Antibody Fv design against a PEP-CTERM sorting domain-containing protein

The site on this PEP-CTERM sorting domain-containing protein, from a Phycisphaerales bacterium, posed a problem of mixed chemistry. Its strands and loops set leucines and aromatic rings beside glycines and acidic side chains, so a binder had to cover greasy surface without stranding polar groups. All structures and binding outcomes here came from computational prediction, not measurement.

Target: MIRTASIIISLAGLTSAASAQNFYLSMESSDLDVNTSSGDVTIAVTVIGDADVGDYILGALFGIESNNASIIDMQWEPVFWSAFNVDGGYAGNGNYNQTIIGQLILGNDFPPPPDSLLGNAIGTFMVTFAEGSLGRVDLNFVEGDPYTLATLGWPSLSEYESSDGTLNLSGLSINLIPAPGTGALLAIGALAVTRRRR

Starting Fv: VH: QVQLQQSGPELVRPGVSVKISCKGSGYSFINSYMHWVKQSHAESLEWIGVINLATGYTNYNQKFKDKATMTVDISSSTAYLELARLTSEDSAIYYCARSKFFNFILDYWGQGTLVTVSS VL: DIVMTQTPKFLLVSAGDKVTITCKASQSIIPAITWYQQKPGQSPKLLIYYASKRFAGVPDRFTGSGYGTDFTFTISTVQAEDLAVYFCQQYYDIPLTFGGGTKVEIK

The predicted pose of the binder on its target:
């Protein structure tokens, strides 16, 4: 049994370790079209960790870069299972310094919490946009040092980290839109003749 | 090539305090925990506690809460153990040992620091 | 605190012999146990974690097994350089606790 499992693991590790080990860090929000005409608006941006190796998220190290003055605040809340937390803090203009999350897995935590399975959230940014802001806002990851994402195989306890594979970072684009009717006015401006008939 | 280098032996009188250092190299120091372990004799190992090297937060074995103080200087990658009001019962070898941020498996150990309290 | 009761305290064996060391935990620690080797004048070195997983660079002659409260560490064919004190340690809960150690001598 152990010899058979070791052979399978060895063959997979030898043939595809560098090219098949993909790590993913992405951002999601239900609020991608944001209207700030009536005041500052705060949205939730959830950070998701995933990989094609391992079963559970062990930890993540990353920052955010936007360089956009429309963002006036960002606050990080790590996921509840993260016991190893460093909050790098908001650095202005939608930039956030390196943040660390990580689970501590003592024997009394075996197996790891289901909420730490690959594909799940590792935390949430509360992102605040200034009243009256318009245009596209991009949020991009800044890679962590010495790696960005680590995962754990279960029950093998094999450890994987992004520095040994390919790191795929997916940012988020948010549209700060005008109040309802402003876009219609611009479109109607192109069709002003028809409006005068009524 | 993880290395934990501890400060040298201490010979002290009862009632004095001593501060032991442990310098880590060859790995990401702040992305880990440091543990301290007392060895009173060849067959007696006791866990003193753990310090989060990124935050400085500590968790002590209750037995050592009033004896031991763990600190870290991140800029020098050095963890410290201070032992207060020493008695002959504090004579031991003290080890630093690291663990990764996600478990308390003591995978690499310092060489040990002998503390001798002469009565 | 979880008490780790390690037996035997002492073994005198010949090169090539099989060494068996046991640890009994005062409560279930599932497989959250490590085994260390401490050679004379040296610091402890990790051999086995999660009851049965060998740490990097550890020879195949060192094995571990067990679940719950009863754990076994084995050296299949002991060699002269295996002269050491061996310790079990639970990492199920804090405070981390160690077994009393087993001194292995080679005659």

Numbering is sequential along each chain, with no antibody scheme applied. Binder residues are marked VH or VL, and unmarked residues are the target's. Each candidate was compared with the parent, the best design up to that point.

1. The first candidate combined VH Y33R in CDR-H1 with VL Y92T in CDR-L3. The tyrosines had rested on F84 and on G107 and N108, respectively. The pair probably left the binder holding the target far less tightly. No reliable pose emerged, and with two rings removed, neither swap could be singled out.

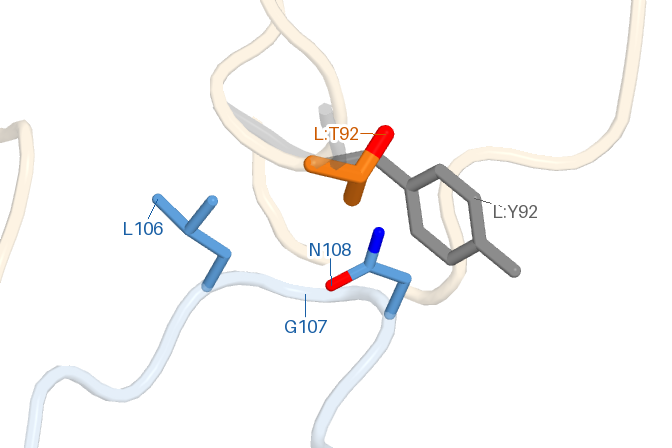
VL Y92T near L106, G107 and N108, overlaid on the parent's pose, with the old side chain gray, the new one orange and target residues blue. Dashes in these pictures mark polar contacts in a single prediction; only those that persist from model to model count as bonds in the text.

2. VH N103T changed a CDR-H3 asparagine that only grazed L104, I105 and E159. Given this swap, the candidate was expected to fall far short of the parent, and it had no dependable pose. Such light contacts did not explain the loss, though asparagine may have supported the loop's shape.

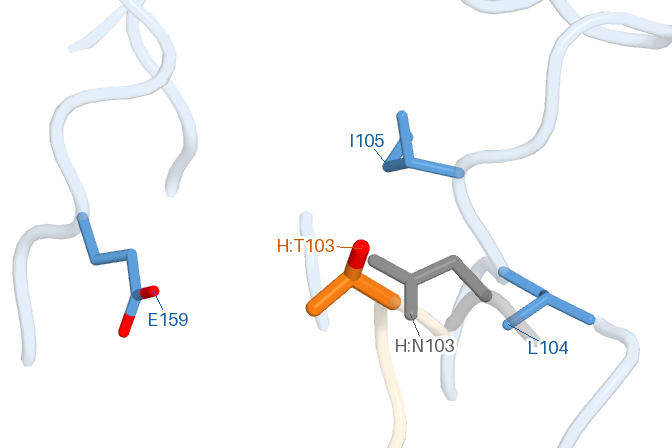
VH N103T with L104, I105 and E159.

3. VH N103Y replaced the same lightly touching asparagine, while VL Y92M removed the ring against G107 and N108. The predicted verdict was strongly detrimental. The complex could not be placed with confidence, which fitted a need for the asparagine without isolating it.

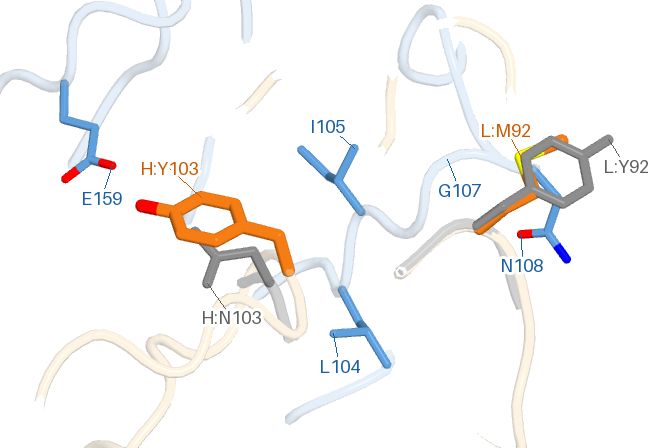
VH N103Y and VL Y92M near I105, G107, N108 and E159, overlaid on the parent's pose.

4. VH Y33M alone exchanged the tyrosine on F84 for a flexible hydrophobic chain. With it, the binder appeared in the model to bind much less tightly. The pose became uncertain, suggesting that F84 needed a flat ring as its partner and that greasiness was not enough.

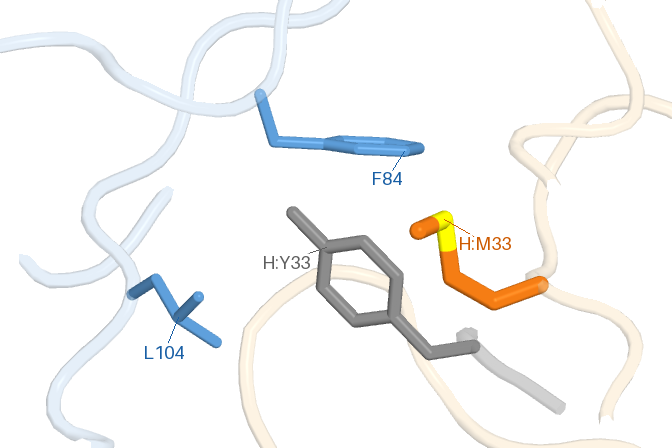
VH Y33M with F84 and L104.

5. VH Y33I was paired with VH F102M in CDR-H3. The tyrosine had contacted F84, while the phenylalanine had lain against L58 and E159 and made a backbone hydrogen bond with I105. For predicted binding, the pair was very detrimental. No trustworthy pose remained, and either missing ring could have been responsible.

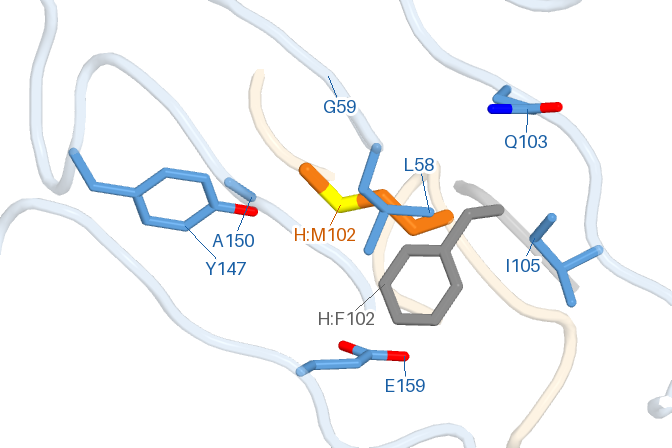
VH F102M with L58, I105, Y147 and E159.

6. VH F102Y added a hydroxyl to the ring lying on L58 and E159. This probably left the binder holding the target less tightly. The tyrosine kept both neighbors, reached Y147 and hydrogen-bonded to E161, but the backbone bond to I105 disappeared, as did the contact of VL Y92 with N108. Accommodating the hydroxyl may have pulled the loop out of register.

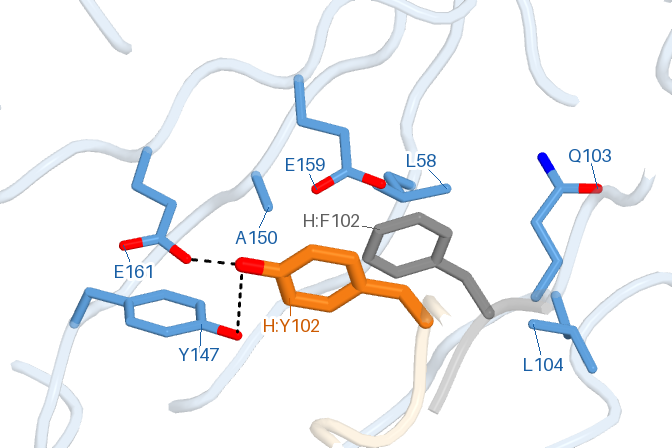
VH F102Y with L58, Y147, E159 and E161.

7. VH F101E and VH F102W changed adjacent CDR-H3 rings. The first had covered G59, F84, G102 and Y147, and the second L58 and E159. The candidate was expected to fall well below the parent, and it yielded no credible pose. A charge on a largely nonpolar patch or an oversized indole could each have accounted for that.

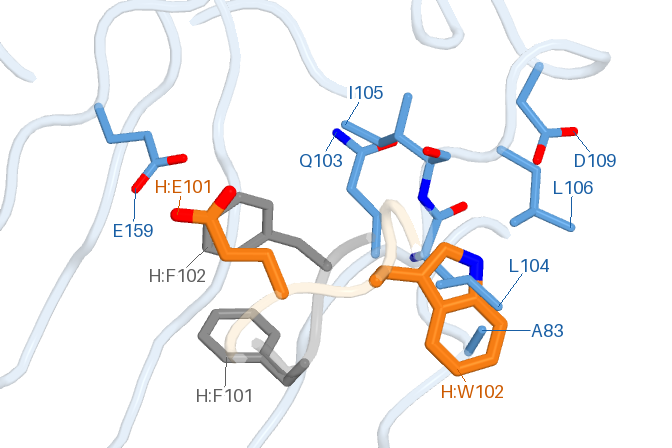
VH F101E and VH F102W near Q103, I105 and E159, overlaid on the parent's pose.

8. VH N31I replaced a polar CDR-H1 side chain that had touched L61. The computed verdict was strongly beneficial, and this candidate became the parent. The isoleucine packed against P146 and Y147, although VL I30 lost contact with G107. This patch likely rewarded a hydrocarbon side chain, which could be buried without the cost of stripping water from an amide.

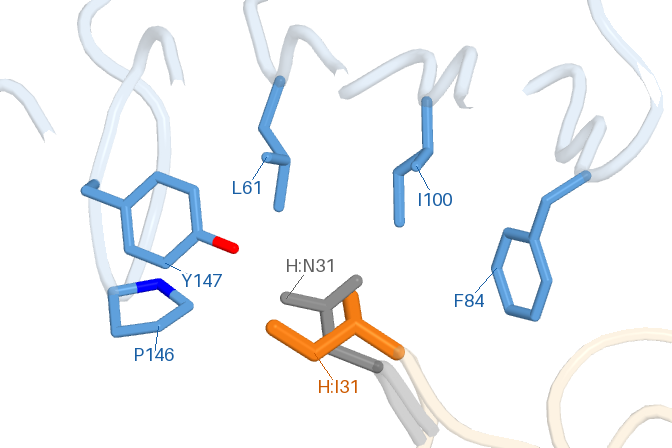
VH N31I with L61, I100, P146 and Y147.

9. VH Y33I, now alone and on the new parent, replaced the ring against F84. The modelled binder appeared to bind less tightly. Isoleucine still reached F84, but VH A54 in CDR-H2 no longer did. A branched aliphatic group seemed an incomplete substitute for the broad aromatic face.

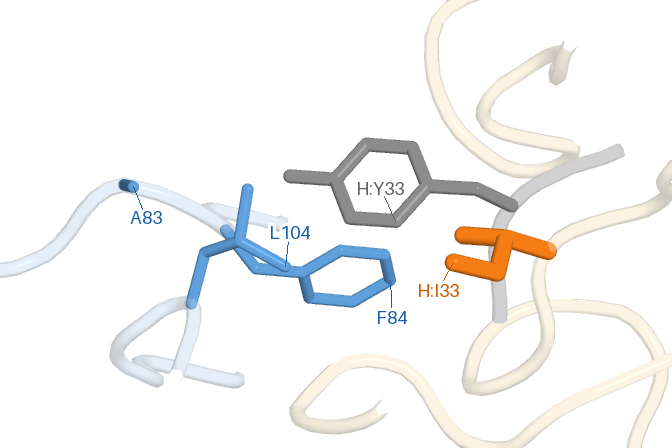
VH Y33I with A83, F84 and L104.

10. VH Y33D and VH N52V, the latter in CDR-H2, changed two residues that both leaned on F84. For binding, they were predicted to be highly detrimental. No convincing pose was found. Aspartate was a poor chemical match for a phenyl ring, but the valine's part remained unknown.

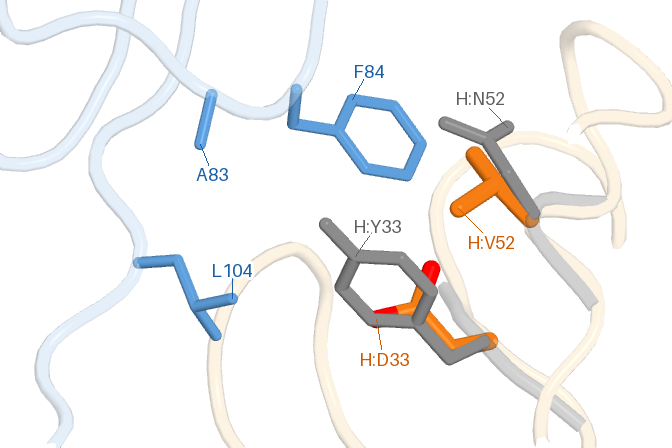
VH Y33D and VH N52V near A83, F84 and L104, overlaid on the parent's pose.

11. VH Y33E put a longer acid in place of the tyrosine on F84, with no other change. It probably left binding far weaker, and the pose was unresolved. The swap both removed the ring and brought a charge to a hydrophobic surface, likely compounding the cost.

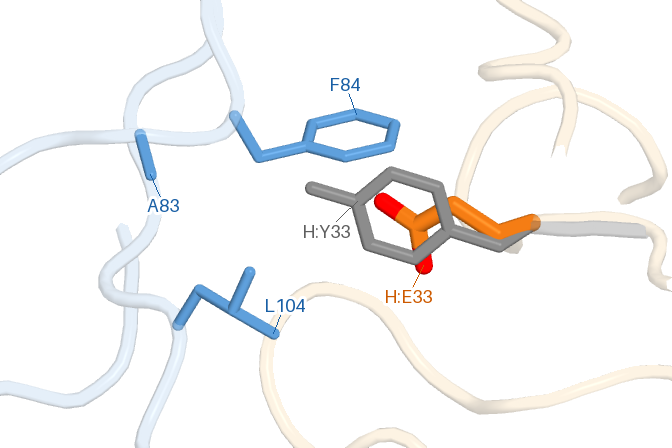
VH Y33E near A83, F84 and L104, overlaid on the parent's pose.

12. VH Y33N was combined with VL Y92L. In this parent, the VH tyrosine touched F84, while the VL tyrosine lay on G107 and hydrogen-bonded to it backbone to backbone. The candidate was expected to trail the parent by a wide margin. The leucine preserved both G107 interactions, whereas the asparagine made no stable contact and VH A54 lost F84. That pointed toward the VH swap without proving it.

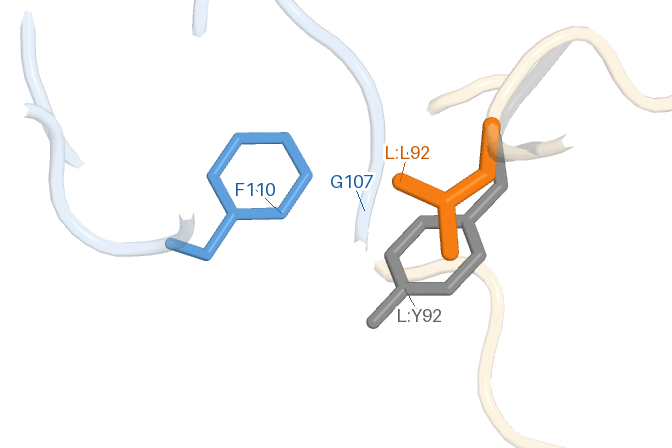
VL Y92L with G107 and F110, the parent overlaid on the candidate's pose.

13. VL Y92G removed the entire side chain from the residue packed on and backbone-bonded to G107. The predicted effect was inconsequential, and the parent was kept. Glycine only brushed L106, G107 and N108. This ring evidently contributed little, which suggested that the VH swaps had driven the losses in earlier pairs involving it.

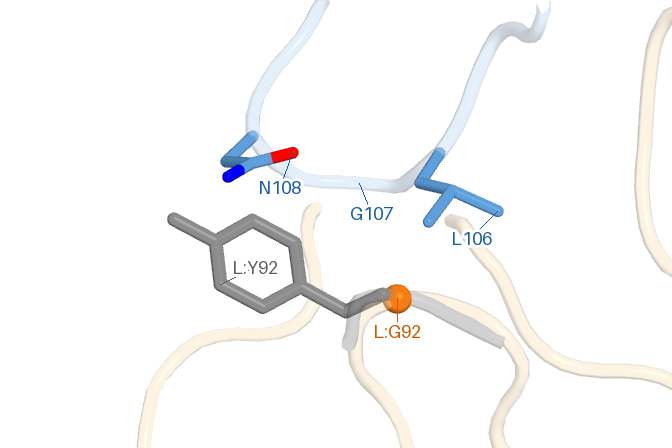
VL Y92G with L106, G107 and N108.

14. VL I30L in CDR-L1 was combined with VL Y91A in CDR-L3. The isoleucine had touched F110, and the tyrosine had scarcely met L106. With both swaps, the binder appeared in the model to bind more tightly, and it became the parent. The new residues kept the same partners, while VL A32 and VL Y92 gained contact with F110. Reshaping or removing bulk may have let the VL loops settle around that ring, but neither swap was tested alone.

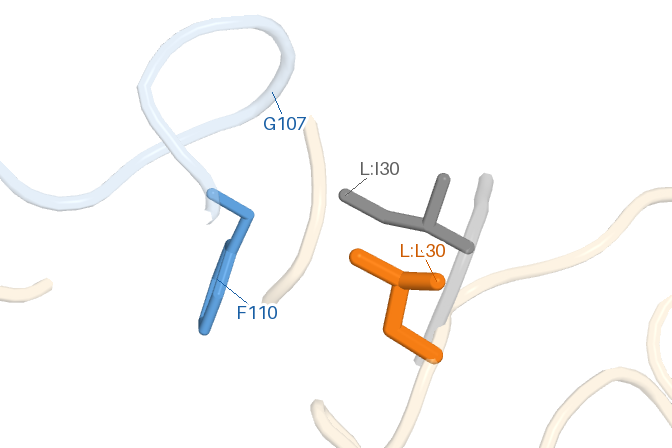
VL I30L with G107 and F110.

15. VH I30V shortened a CDR-H1 side chain that only skimmed F84. For predicted binding, it was neutral, and it was not carried forward. Valine skimmed F84 too, so the missing carbon had presumably buried little surface.

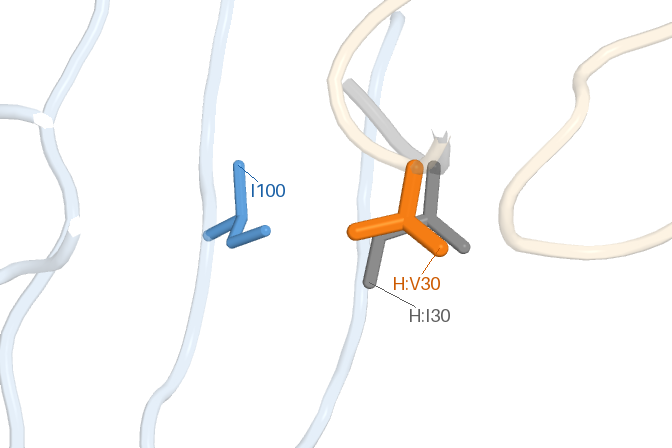
VH I30V with the target's I100.

16. VL Y50L in CDR-L2 came with VL A91I. The tyrosine had spanned F110 and L157, and the alanine had grazed L106. Together they probably weakened binding greatly. Leucine held only L157, isoleucine still just grazed L106, VL A32 lost F110, and VL K53 lost its hydrogen bond to the S156 backbone. VH K100 moved its salt bridge from E159 to E161, while VH F101 gained L61 and VH N103 bonded to E159. The lost ring or the added bulk may have disturbed the fit around F110, at a cost these gains did not repay.

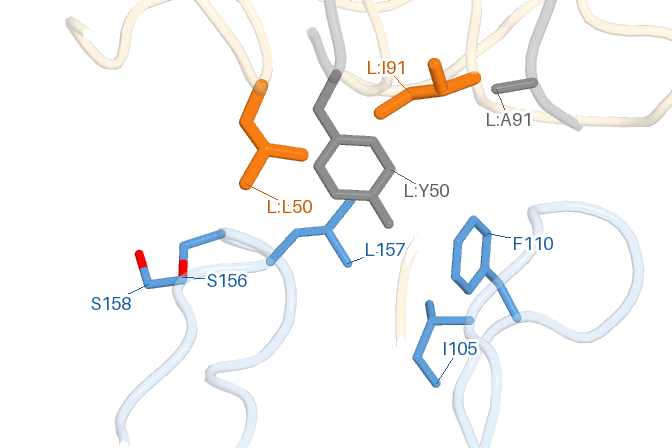
VL Y50L and VL A91I with I105, F110, S156 and L157.

17. VH I31L was paired with VH F102L. The isoleucine had by now settled against L61, I100 and P146, while the phenylalanine lay on L58 and E159 and bonded to the I105 backbone. The candidate was expected to fall far short of the parent. VH L31 kept its partners, and VH L102 kept L58 and the backbone bond but traded E159 for G102. The pose shifted, separating VH K100 from E159, VH F101 from G59 and VL A32 from F110. The missing ring was the likelier cause, though it was not isolated.

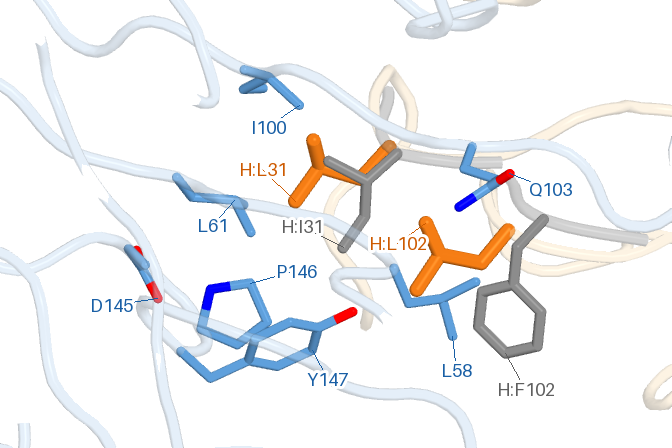
VH I31L and VH F102L with L58, L61, I100 and P146.

The best design was candidate 14, carrying VH N31I, VL I30L and VL Y91A. It was predicted to bind far better than the starting Fv, with a confidently modelled interface.

Final Fv: VH: QVQLQQSGPELVRPGVSVKISCKGSGYSFIISYMHWVKQSHAESLEWIGVINLATGYTNYNQKFKDKATMTVDISSSTAYLELARLTSEDSAIYYCARSKFFNFILDYWGQGTLVTVSS VL: DIVMTQTPKFLLVSAGDKVTITCKASQSILPAITWYQQKPGQSPKLLIYYASKRFAGVPDRFTGSGYGTDFTFTISTVQAEDLAVYFCQQAYDIPLTFGGGTKVEIK

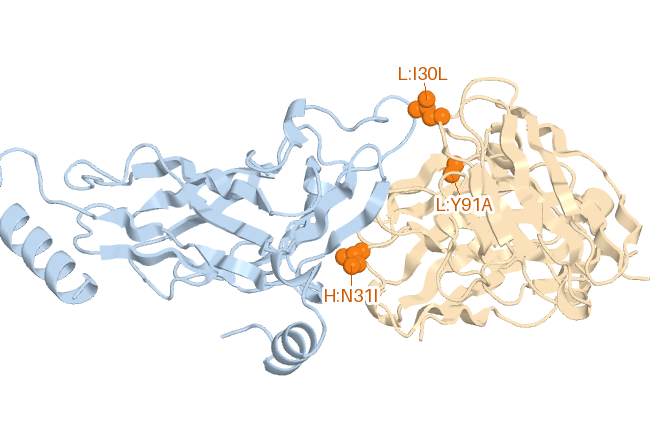
The final complex, with the target pale blue, the binder pale orange and side chains changed from the start as orange spheres.

The predictions favored a hydrophobic interface with a few well-placed polar links. They preferred isoleucine to asparagine at VH 31, against L61, I100 and P146, and tyrosine at VH 33, against F84. In CDR-H3, VH F101, VH F102 and VH F104 covered the surface around L58, G59, L104 and L106, with phenylalanine the best residue tried at VH 102. Around F110, the favored arrangement paired VL L30 with a small VL A91 and kept VL Y50. The polar links ran from VH K100 to E159, and from VH F102, VL K53 and VL Y92 to the backbones of I105, S156 and G107, respectively.

The predictions argued against nonaromatic residues at VH 33, a hydroxyl on VH F102, and replacing VH N103 despite its sparse contacts. VH 30 and VL 92 tolerated smaller side chains, without any predicted gain.